# Mutating an antibody Fv against a RelE/ParE family toxin

Target sequence: MNFRVYFSKYAYQQLNQLEEANRVLLLGWLKKNLEGTNAPRLLGHPLKNILFGHYKFVVGRFRLLILIEDKKLVVLKINETK

Starting Fv: VH: EVKLEESGGGLVQPGGSMKLSCAASGFTFSNHSMDWVRQSPEKGLEWVAEIASKAYGYATNYAESVKGRFTISRDDSRSVVYLQMNNLKPEDTGIYYCTGNNLAYWGQGTTLTVSS VL: DIVLTQSPASLAVSLGQRATISCRASESLATPDYDGLNWFQQKAGQPPKFLIYAAVILYSGVPARFSGSGSGTDFSLIIHPVEEDDTAVYFCQQSHKYPWTFGGGTKLEIK

Backbone model:
């Protein structure tokens, strides 16, 4: 029942290109709020149409595109808002 | 396994009509939009029409070149999408593909030839 | 309508090397969350096969040697390492604004 957080190849590369402070922020947030969760969708906003099953998660000025399926939360893309 | 199987293609004279059918299986048909895409040597791949799922009111959209002549429809109880094509022109000639889940699923295609 | 221009029209790449296929859109395909650009592979006598959506997301079951990059108006499909099975025509397609449109295709051959 507990969900695990994974990164796609693309998102992992994005993560490694972030400044250290931001990388620590995102990883800390994911560990605290999503890793091992029973309620993976609670903090996310569902996307429609071609991205059905995908959710956006807002972490500070970052927006994470996450696919939620089975017992996995797969971070697919990291966006920085404004 | 997702399967899309088109039928109804063939030879037709300009000005004629034809109805294509597409039988779907292997996914929850009623949850997904369905599209028709055609392919010809002259024009390549061309999106033709889309019909949304029930959740989006079965909204339809058409390529400008087929508006007023083609009608897309679906029957969720039978998991079938249709394309009624009227006033056919030689430029409508091509392979017609049934597609689902925002063009992720494709059938093998059925050939339409519009010629005298 | 959004025009998608692919380049090159064809290329030949040695087995194991990198192939890069470009797609340029006549207007931005960006939304706040993703870019509405997809990639397809079509082998002779077959329907197109879905490879990449939202410019960068690999579709389930597609080998990891395929990847997408780019944003806005400029996009690339990258195949590395290239295998013999990759001989095909590759198309970009946008689902940002109706009508959906396709690029003209890029033929990839393995030397």
């Amino acid at each position: 029942m507990n969900f695990r957080v994974y990164f796609s190849k693309y998102a992992y590369q994005q993560l490694n290109q972030l400044e250290e402070a931001n990388r620590v922020l995102l990883l800390g947030w994911l560990k605290k709020n999503l890793e091992g969760t029973n309620a993976p969708r609670l903090l996310g906003h569902p996307l429609k149409n071609i991205l059905f099953g995908h959710y956006k998660f807002v972490v500070g000025r970052f927006r994470l595109l996450i696919l939620i399926e089975d017992k996995k939360l797969v971070v697919l893309k990291i966006n920085e808002t404004k | 396994e997702v399967k899309l199987e088109e039928s109804g293609g063939g030879l037709v004279q300009p000005g004629g009509s034809m109805k294509l059918s597409c039988a779907a299986s292997g996914f929850t048909f009623s949850n997904h939009s369905m599209d028709w895409v055609r392919q010809s040597p002259e024009k390549g791949l061309e999106w033709v029409a889309e019909i949304a799922s029930k959740a989006y009111g079965y909204a339809t959209n058409y390529a400008e070149s087929v508006k007023g002549r083609f009608t897309i429809s679906r029957d969720d109880s039978r998991s079938v999408v249709y394309l009624q094509m009227n006033n056919l022109k030689p430029e409508d000639t091509g392979i017609y593909y049934c597609t689902g889940n925002n063009l992720a699923y494709w059938g093998q295609g059925t050939t339409l030839t519009v010629s005298s | 309508d959004i025009v998608l221009t692919q380049s090159p029209a064809s290329l030949a790449v040695s087995l194991g090397q990198r192939a890069t296929i470009s797609c340029r859109a006549s207007e931005s395909l960006a939304t706040p969350d993703y870019d509405g650009l997809n990639w397809f592979q079509q082998k002779a006598g077959q329907p197109p096969k879905f490879l990449i959506y939202a410019a960068v997301i690999l579709y389930s079951g597609v080998p990891a040697r395929f990847s997408g990059s780019g944003s806005g108006t400029d996009f690339s499909l990258i195949i590395h390492p290239v295998e013999e099975d990759d001989t095909a025509v590759y198309f970009c397609q946008q689902s940002h604004k109706y009508p959906w449109t396709f690029g003209g295709g890029t033929k990839l051959e393995i030397k």

The target is a type II toxin-antitoxin system RelE/ParE family toxin from an Erysipelotrichia bacterium. The site takes in its K48–L51 loop, Y10 on a helix, and strands bearing H54, L76, N79 and the basic K56, R63 and K77. Antibody residues are marked heavy or light and numbered sequentially along each chain; unmarked residues are the target's.

At the start, heavy N102 and light Y34 meet the loop, and light Y53 lies against L51 and H54. Light D33 pairs with K56 and R63, light V56 touches Y10 and K77, and light I57 rests on L76.

All structures and binding outcomes here are predictions, with no measurements behind them. Each mutant is made from and compared with the best design so far, called the working design.

## Light Y53Q and light I57T

Problem: What happens when framework residue light Y53 and CDR-L2 residue light I57 become smaller and more polar?

Solution: With light Y53Q and light I57T, predicted binding is far weaker, and the starting design stays. The tyrosine covers L51 and H54 and hydrogen-bonds to H54, while the isoleucine contacts L76. Lost hydrophobic packing is a plausible cause, but the mutant cannot be placed reliably on the target, and neither mutation can be singled out.

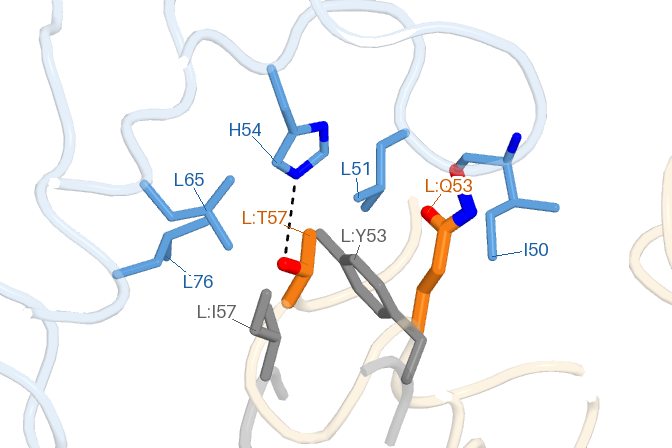
Light Y53Q and light I57T near target L51, H54 and L76, with old side chains gray, new ones orange and target residues blue. Each close-up shows one of several predicted models, with close polar atoms joined by dashes; the text follows the consensus of the predictions, so the two can differ.

## Heavy Y56D and heavy N102T

Problem: How does an acid in CDR-H2 fare alongside a threonine in CDR-H3?

Solution: The mutant with heavy Y56D and heavy N102T is predicted to bind better and becomes the working design. The tyrosine only grazes K48 and N49, whereas the aspartate forms a salt bridge with K48. Heavy T102 keeps the I50 contact but gives up a hydrogen bond to the N49 backbone. Elsewhere, light Y53 replaces light Y34 against I50, and light D33 settles against K56. The new charge pair may explain the gain, though it is not tested alone.

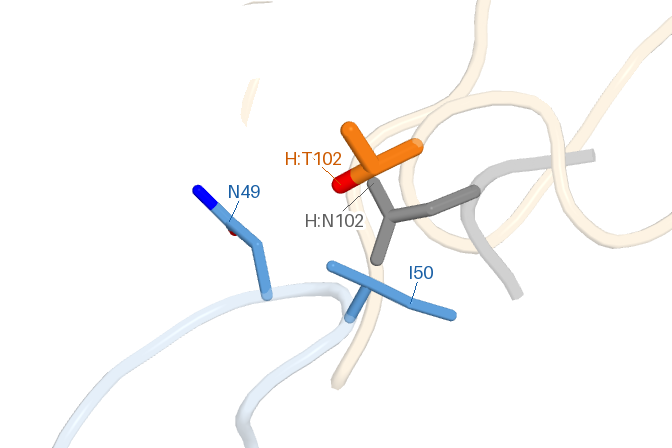
Heavy N102T beside target N49 and I50.

## Light V56M

Problem: What does a longer, unbranched side chain do at light 56 in CDR-L2?

Solution: Light V56M comes out behind in the prediction and is dropped. Both residues contact Y10 and K77, so the contacts do not explain the loss. Flexible methionine may cost more to hold in place.

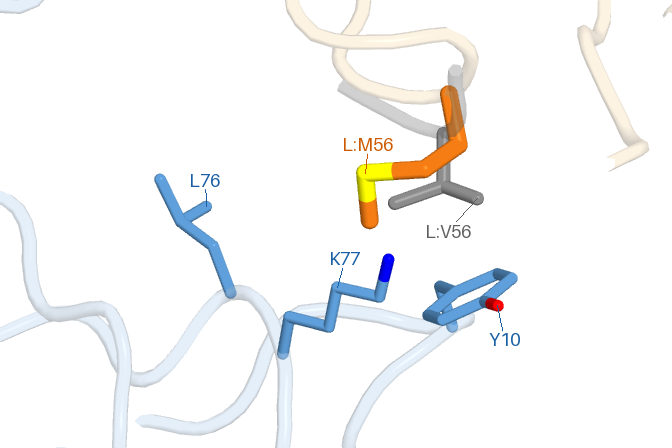
Light V56M with target Y10, L76 and K77.

## Light D33E, light V56A and light I57M

Problem: What follows from lengthening a CDR-L1 acid while reshaping two CDR-L2 side chains?

Solution: Light D33E, light V56A and light I57M make predicted binding far weaker, and none is kept. The aspartate forms salt bridges with K56 and R63 and a backbone hydrogen bond to N79; the valine and isoleucine cover Y10, K77 and L76. The mutant has no dependable modelled position, so disruption of these patches is only an inference.

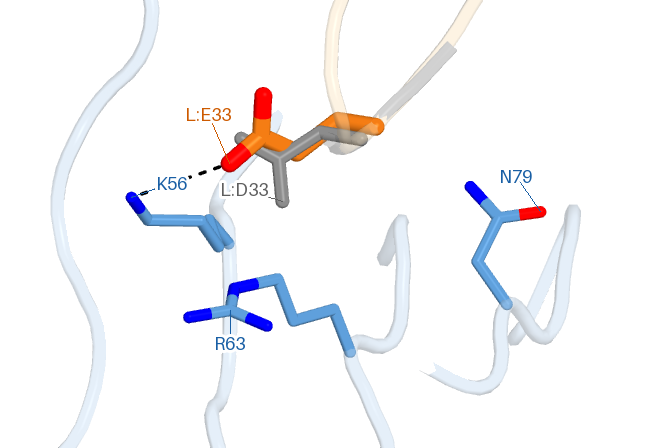
Light D33E with target K56, R63 and N79.

## Light P32W

Problem: How does tryptophan compare with proline at light 32 in CDR-L1?

Solution: Light P32W is predicted to bind worse, so proline stays. Proline rests against R63; tryptophan keeps that contact, reaches K56 and adds a backbone hydrogen bond to R63. These additions do not account for the result. One possibility is that the bulky ring strains the loop.

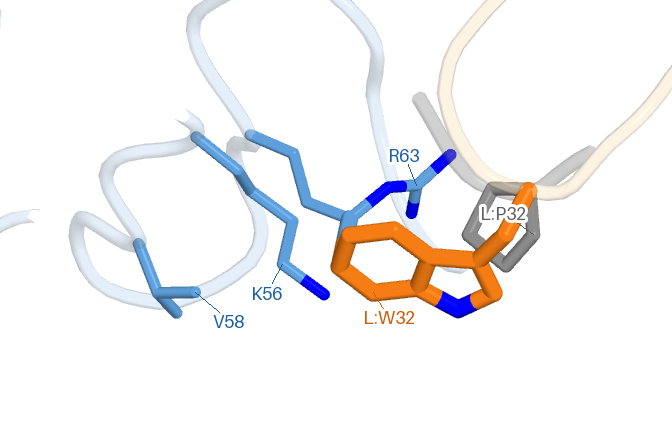
Light P32W near target K56, V58 and R63.

## Heavy D56N and light D33Q

Problem: What if two interface acids become neutral amides?

Solution: Heavy D56N with light D33Q falls far behind in the prediction, and both aspartates remain. Amides cannot reproduce the salt bridges from heavy D56 to K48 or from light D33 to K56 and R63. That may matter, but no reliable arrangement emerges, and the two effects cannot be separated.

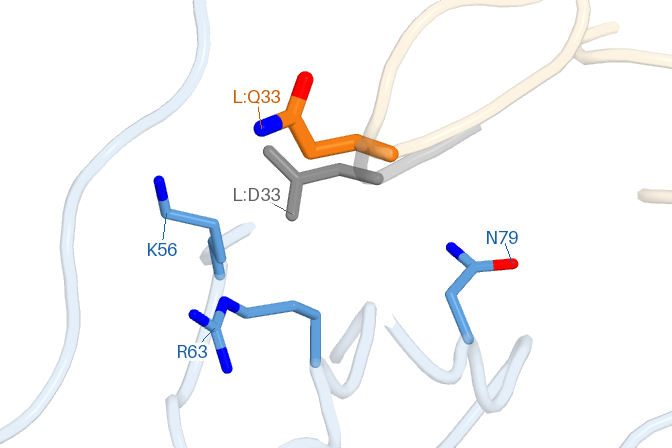
Light D33Q with target K56, R63 and N79.

## Heavy D56E, light D33L and light Y34W

Problem: How does a longer CDR-H2 acid combine with a more hydrophobic CDR-L1?

Solution: Predicted binding is far weaker with heavy D56E, light D33L and light Y34W, leaving the working design unchanged. The original residues engage K48, the K56/R63 pair and L51, respectively. Leucine removes a charge and the other mutations add bulk, but the mutant's placement is too uncertain to show which matters.

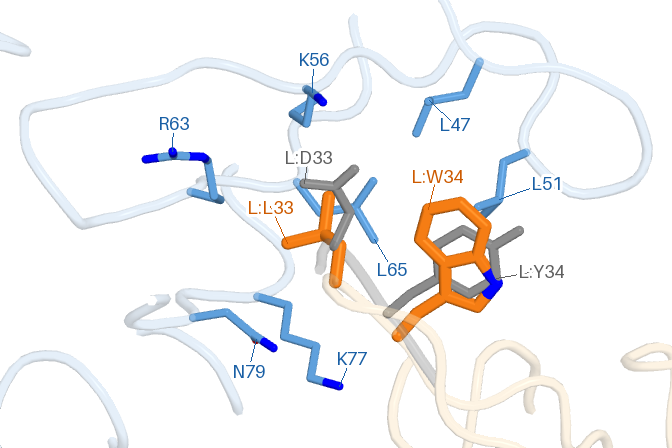
Light D33L and light Y34W among target L51, K56, R63 and N79.

## Heavy D56Y, heavy T102M and light D35E

Problem: What happens when tyrosine returns to CDR-H2 and side chains lengthen in CDR-H3 and CDR-L1?

Solution: The combination of heavy D56Y, heavy T102M and light D35E is predicted to bind worse and is set aside. Heavy Y56 touches K48 without a salt bridge. Heavy M102 reaches N49 as well as I50, and light E35 preserves the aspartate's salt bridge with K77. The lost K48 charge pair is the likeliest cause, although it is not isolated.

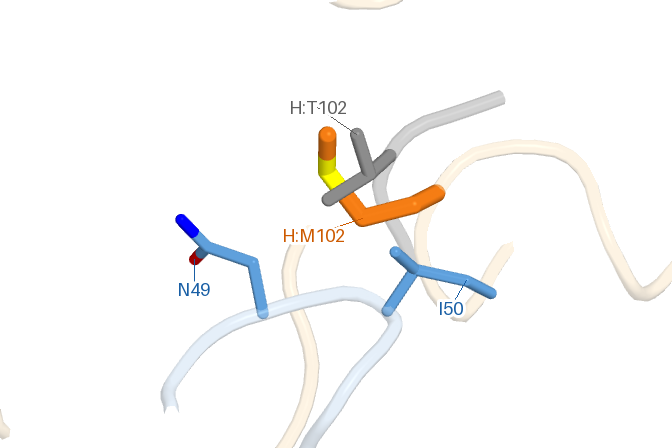
Heavy T102M beside target N49 and I50.

## Heavy T102G

Problem: What does removing the side chain at heavy 102 do?

Solution: Heavy T102G leaves predicted binding about the same, and threonine is retained. Threonine sits against I50, which glycine scarcely reaches, while heavy D56 gains packing against K48. Either the threonine contact contributes little or the gain elsewhere offsets its loss.

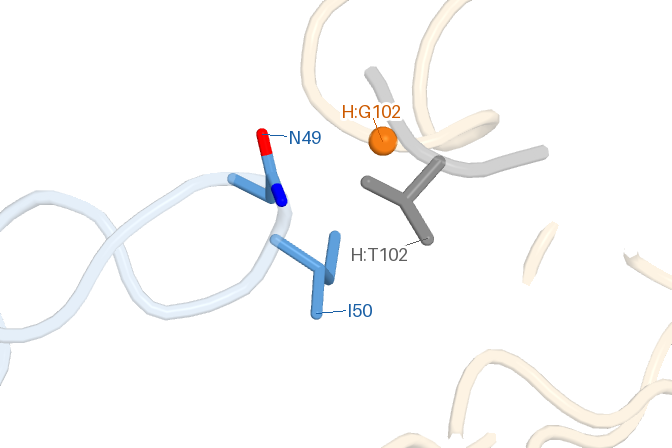
Heavy T102G beside target N49 and I50.

## Heavy D56Y, light P32D and light V56Y

Problem: How do tyrosines in CDR-H2 and CDR-L2 fare with an extra acid in CDR-L1?

Solution: Heavy D56Y, light P32D and light V56Y come out far behind in the prediction and are discarded. They remove the acid paired with K48, replace the proline against R63, and put a large ring where valine meets Y10 and K77. Charge loss and crowding are both possible, but there is no trustworthy model of this complex.

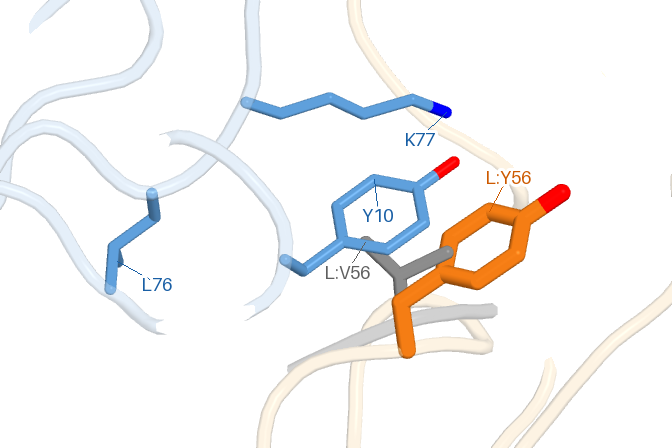
Light V56Y with target Y10, L76 and K77.

## Light D33E, light Y34M and light Y59L

Problem: What if the acid at light 33 lengthens while CDR-L1 and CDR-L2 each exchange a tyrosine?

Solution: With light D33E, light Y34M and light Y59L, predicted binding is weaker, so the working design stands. Glutamate keeps the K56 salt bridge and the backbone bond to N79, but loses the R63 bridge and the packing against K56. Methionine contacts I50 as well as L51, while leucine loses the tyrosine's faint contact with I50. Heavy D56 also loses its bridge to K48. The missing interactions may contribute, but no single mutation can be blamed.

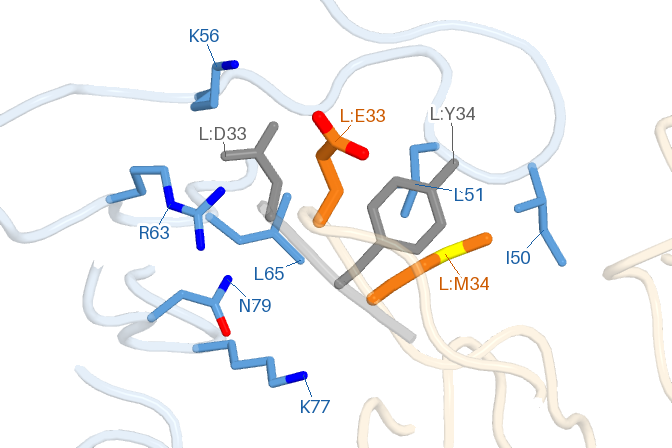
Light D33E and light Y34M among target I50, L51, K56, R63 and N79.

## Light D33Y

Problem: How does an aromatic ring compare with the acid facing K56 and R63?

Solution: Light D33Y comes out ahead in the prediction and joins the working design. Both salt bridges disappear, and tyrosine lies against K56 and R63 instead. The backbone hydrogen bond to N79 passes from light 33 to light P32. Lysine and arginine offer hydrocarbon stems and positive groups that can interact with a ring face, which may be why the charge is dispensable here.

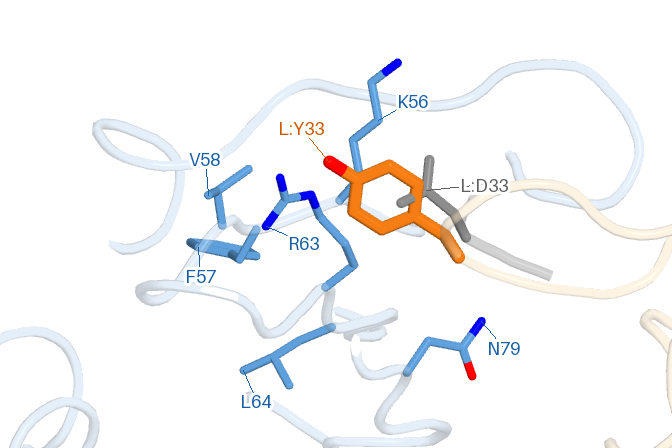
Light D33Y near target K56, V58, R63 and N79.

## Light Y33F

Problem: Does that tyrosine's hydroxyl matter?

Solution: Light Y33F is predicted to bind about equally well, and tyrosine stays. Phenylalanine keeps the K56 and R63 contacts and adds V58. This suggests that the ring supplies most of the benefit.

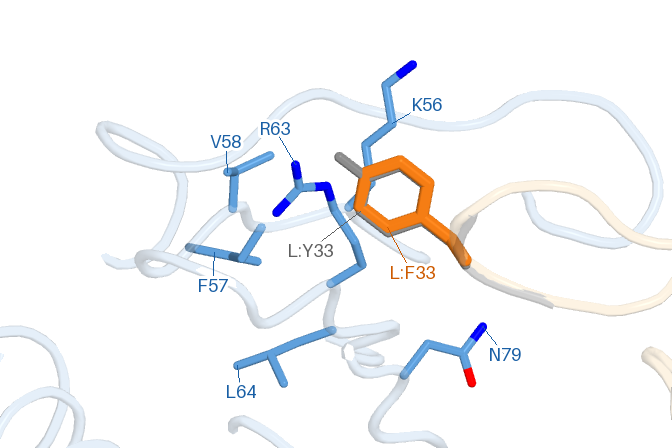
Light Y33F near target K56, V58 and R63.

## Heavy H32L, heavy T102N and light V56I

Problem: What comes of leucine in CDR-H1, a return to asparagine in CDR-H3 and isoleucine in CDR-L2?

Solution: Predicted binding is far stronger with heavy H32L, heavy T102N and light V56I, and all three are carried forward. Heavy L32 only brushes N49, where histidine has no consistent target contact. Heavy N102 adds N49 to the I50 contact, and light I56 meets Y10 and K77 as valine does. Nearby, heavy S33 gains backbone and side-chain hydrogen bonds to N49, and heavy N101 now presses against it. A closer fit of the heavy loops around N49 may explain the gain, but the credit belongs to the set.

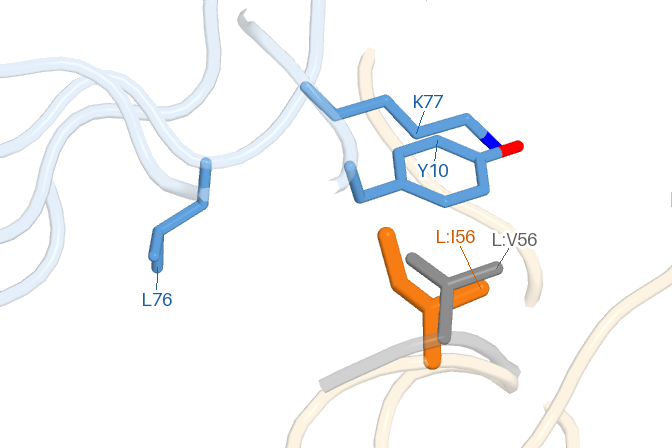
Light V56I with target Y10, L76 and K77.

## Light P32L

Problem: What does leucine do in place of the proline at light 32?

Solution: Light P32L finishes about level in the prediction, so proline is kept. The backbone hydrogen bond to N79 survives while the R63 contact goes, suggesting that neither that contact nor proline's rigidity is essential in this design.

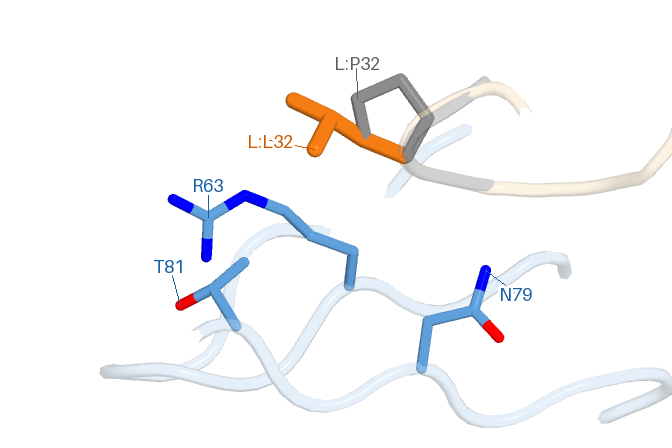
Light P32L with target R63, N79 and T81.

## The resulting design

The best design overall carries heavy H32L, heavy Y56D, light D33Y and light V56I, with heavy 102 back at asparagine. It is predicted to bind far better than the start, with a confidently modelled interface.

Final Fv: VH: EVKLEESGGGLVQPGGSMKLSCAASGFTFSNLSMDWVRQSPEKGLEWVAEIASKADGYATNYAESVKGRFTISRDDSRSVVYLQMNNLKPEDTGIYYCTGNNLAYWGQGTTLTVSS VL: DIVLTQSPASLAVSLGQRATISCRASESLATPYYDGLNWFQQKAGQPPKFLIYAAIILYSGVPARFSGSGSGTDFSLIIHPVEEDDTAVYFCQQSHKYPWTFGGGTKLEIK

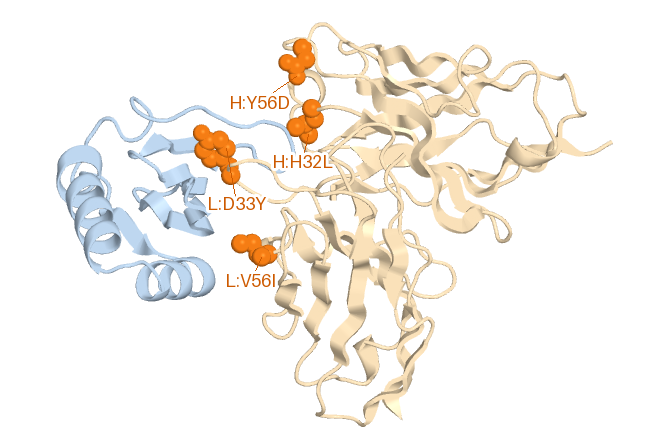
The whole final complex, with the target pale blue, the binder pale orange and side chains that differ from the start as orange spheres.

## What this target wants from a binder

At the target's loop, the predictions favor aspartate at heavy 56 facing K48, and polar heavy S33, heavy N101 and heavy N102 gathered around N49 and I50. Light F50, light Y53, light Y59 and light Y34 give I50 and L51 aromatic cover, with light Y53 also hydrogen-bonding to H54.

On the strands, they favor tyrosine or phenylalanine at light 33 against K56 and R63, so a basic patch need not be met with an acid. The light 32 backbone bonds to N79, light D35 pairs with K77, and light I57 covers L76. Compact, branched valine or isoleucine appears to suit light 56, beside Y10 and K77.

The predictions argue most directly against methionine at light 56 and, at least beside light D33, tryptophan at light 32. Evidence from combined mutations also discourages replacing heavy D56, putting glutamate, glutamine or leucine at light 33, using alanine or tyrosine at light 56, and making light Y53 and light I57 smaller and more polar.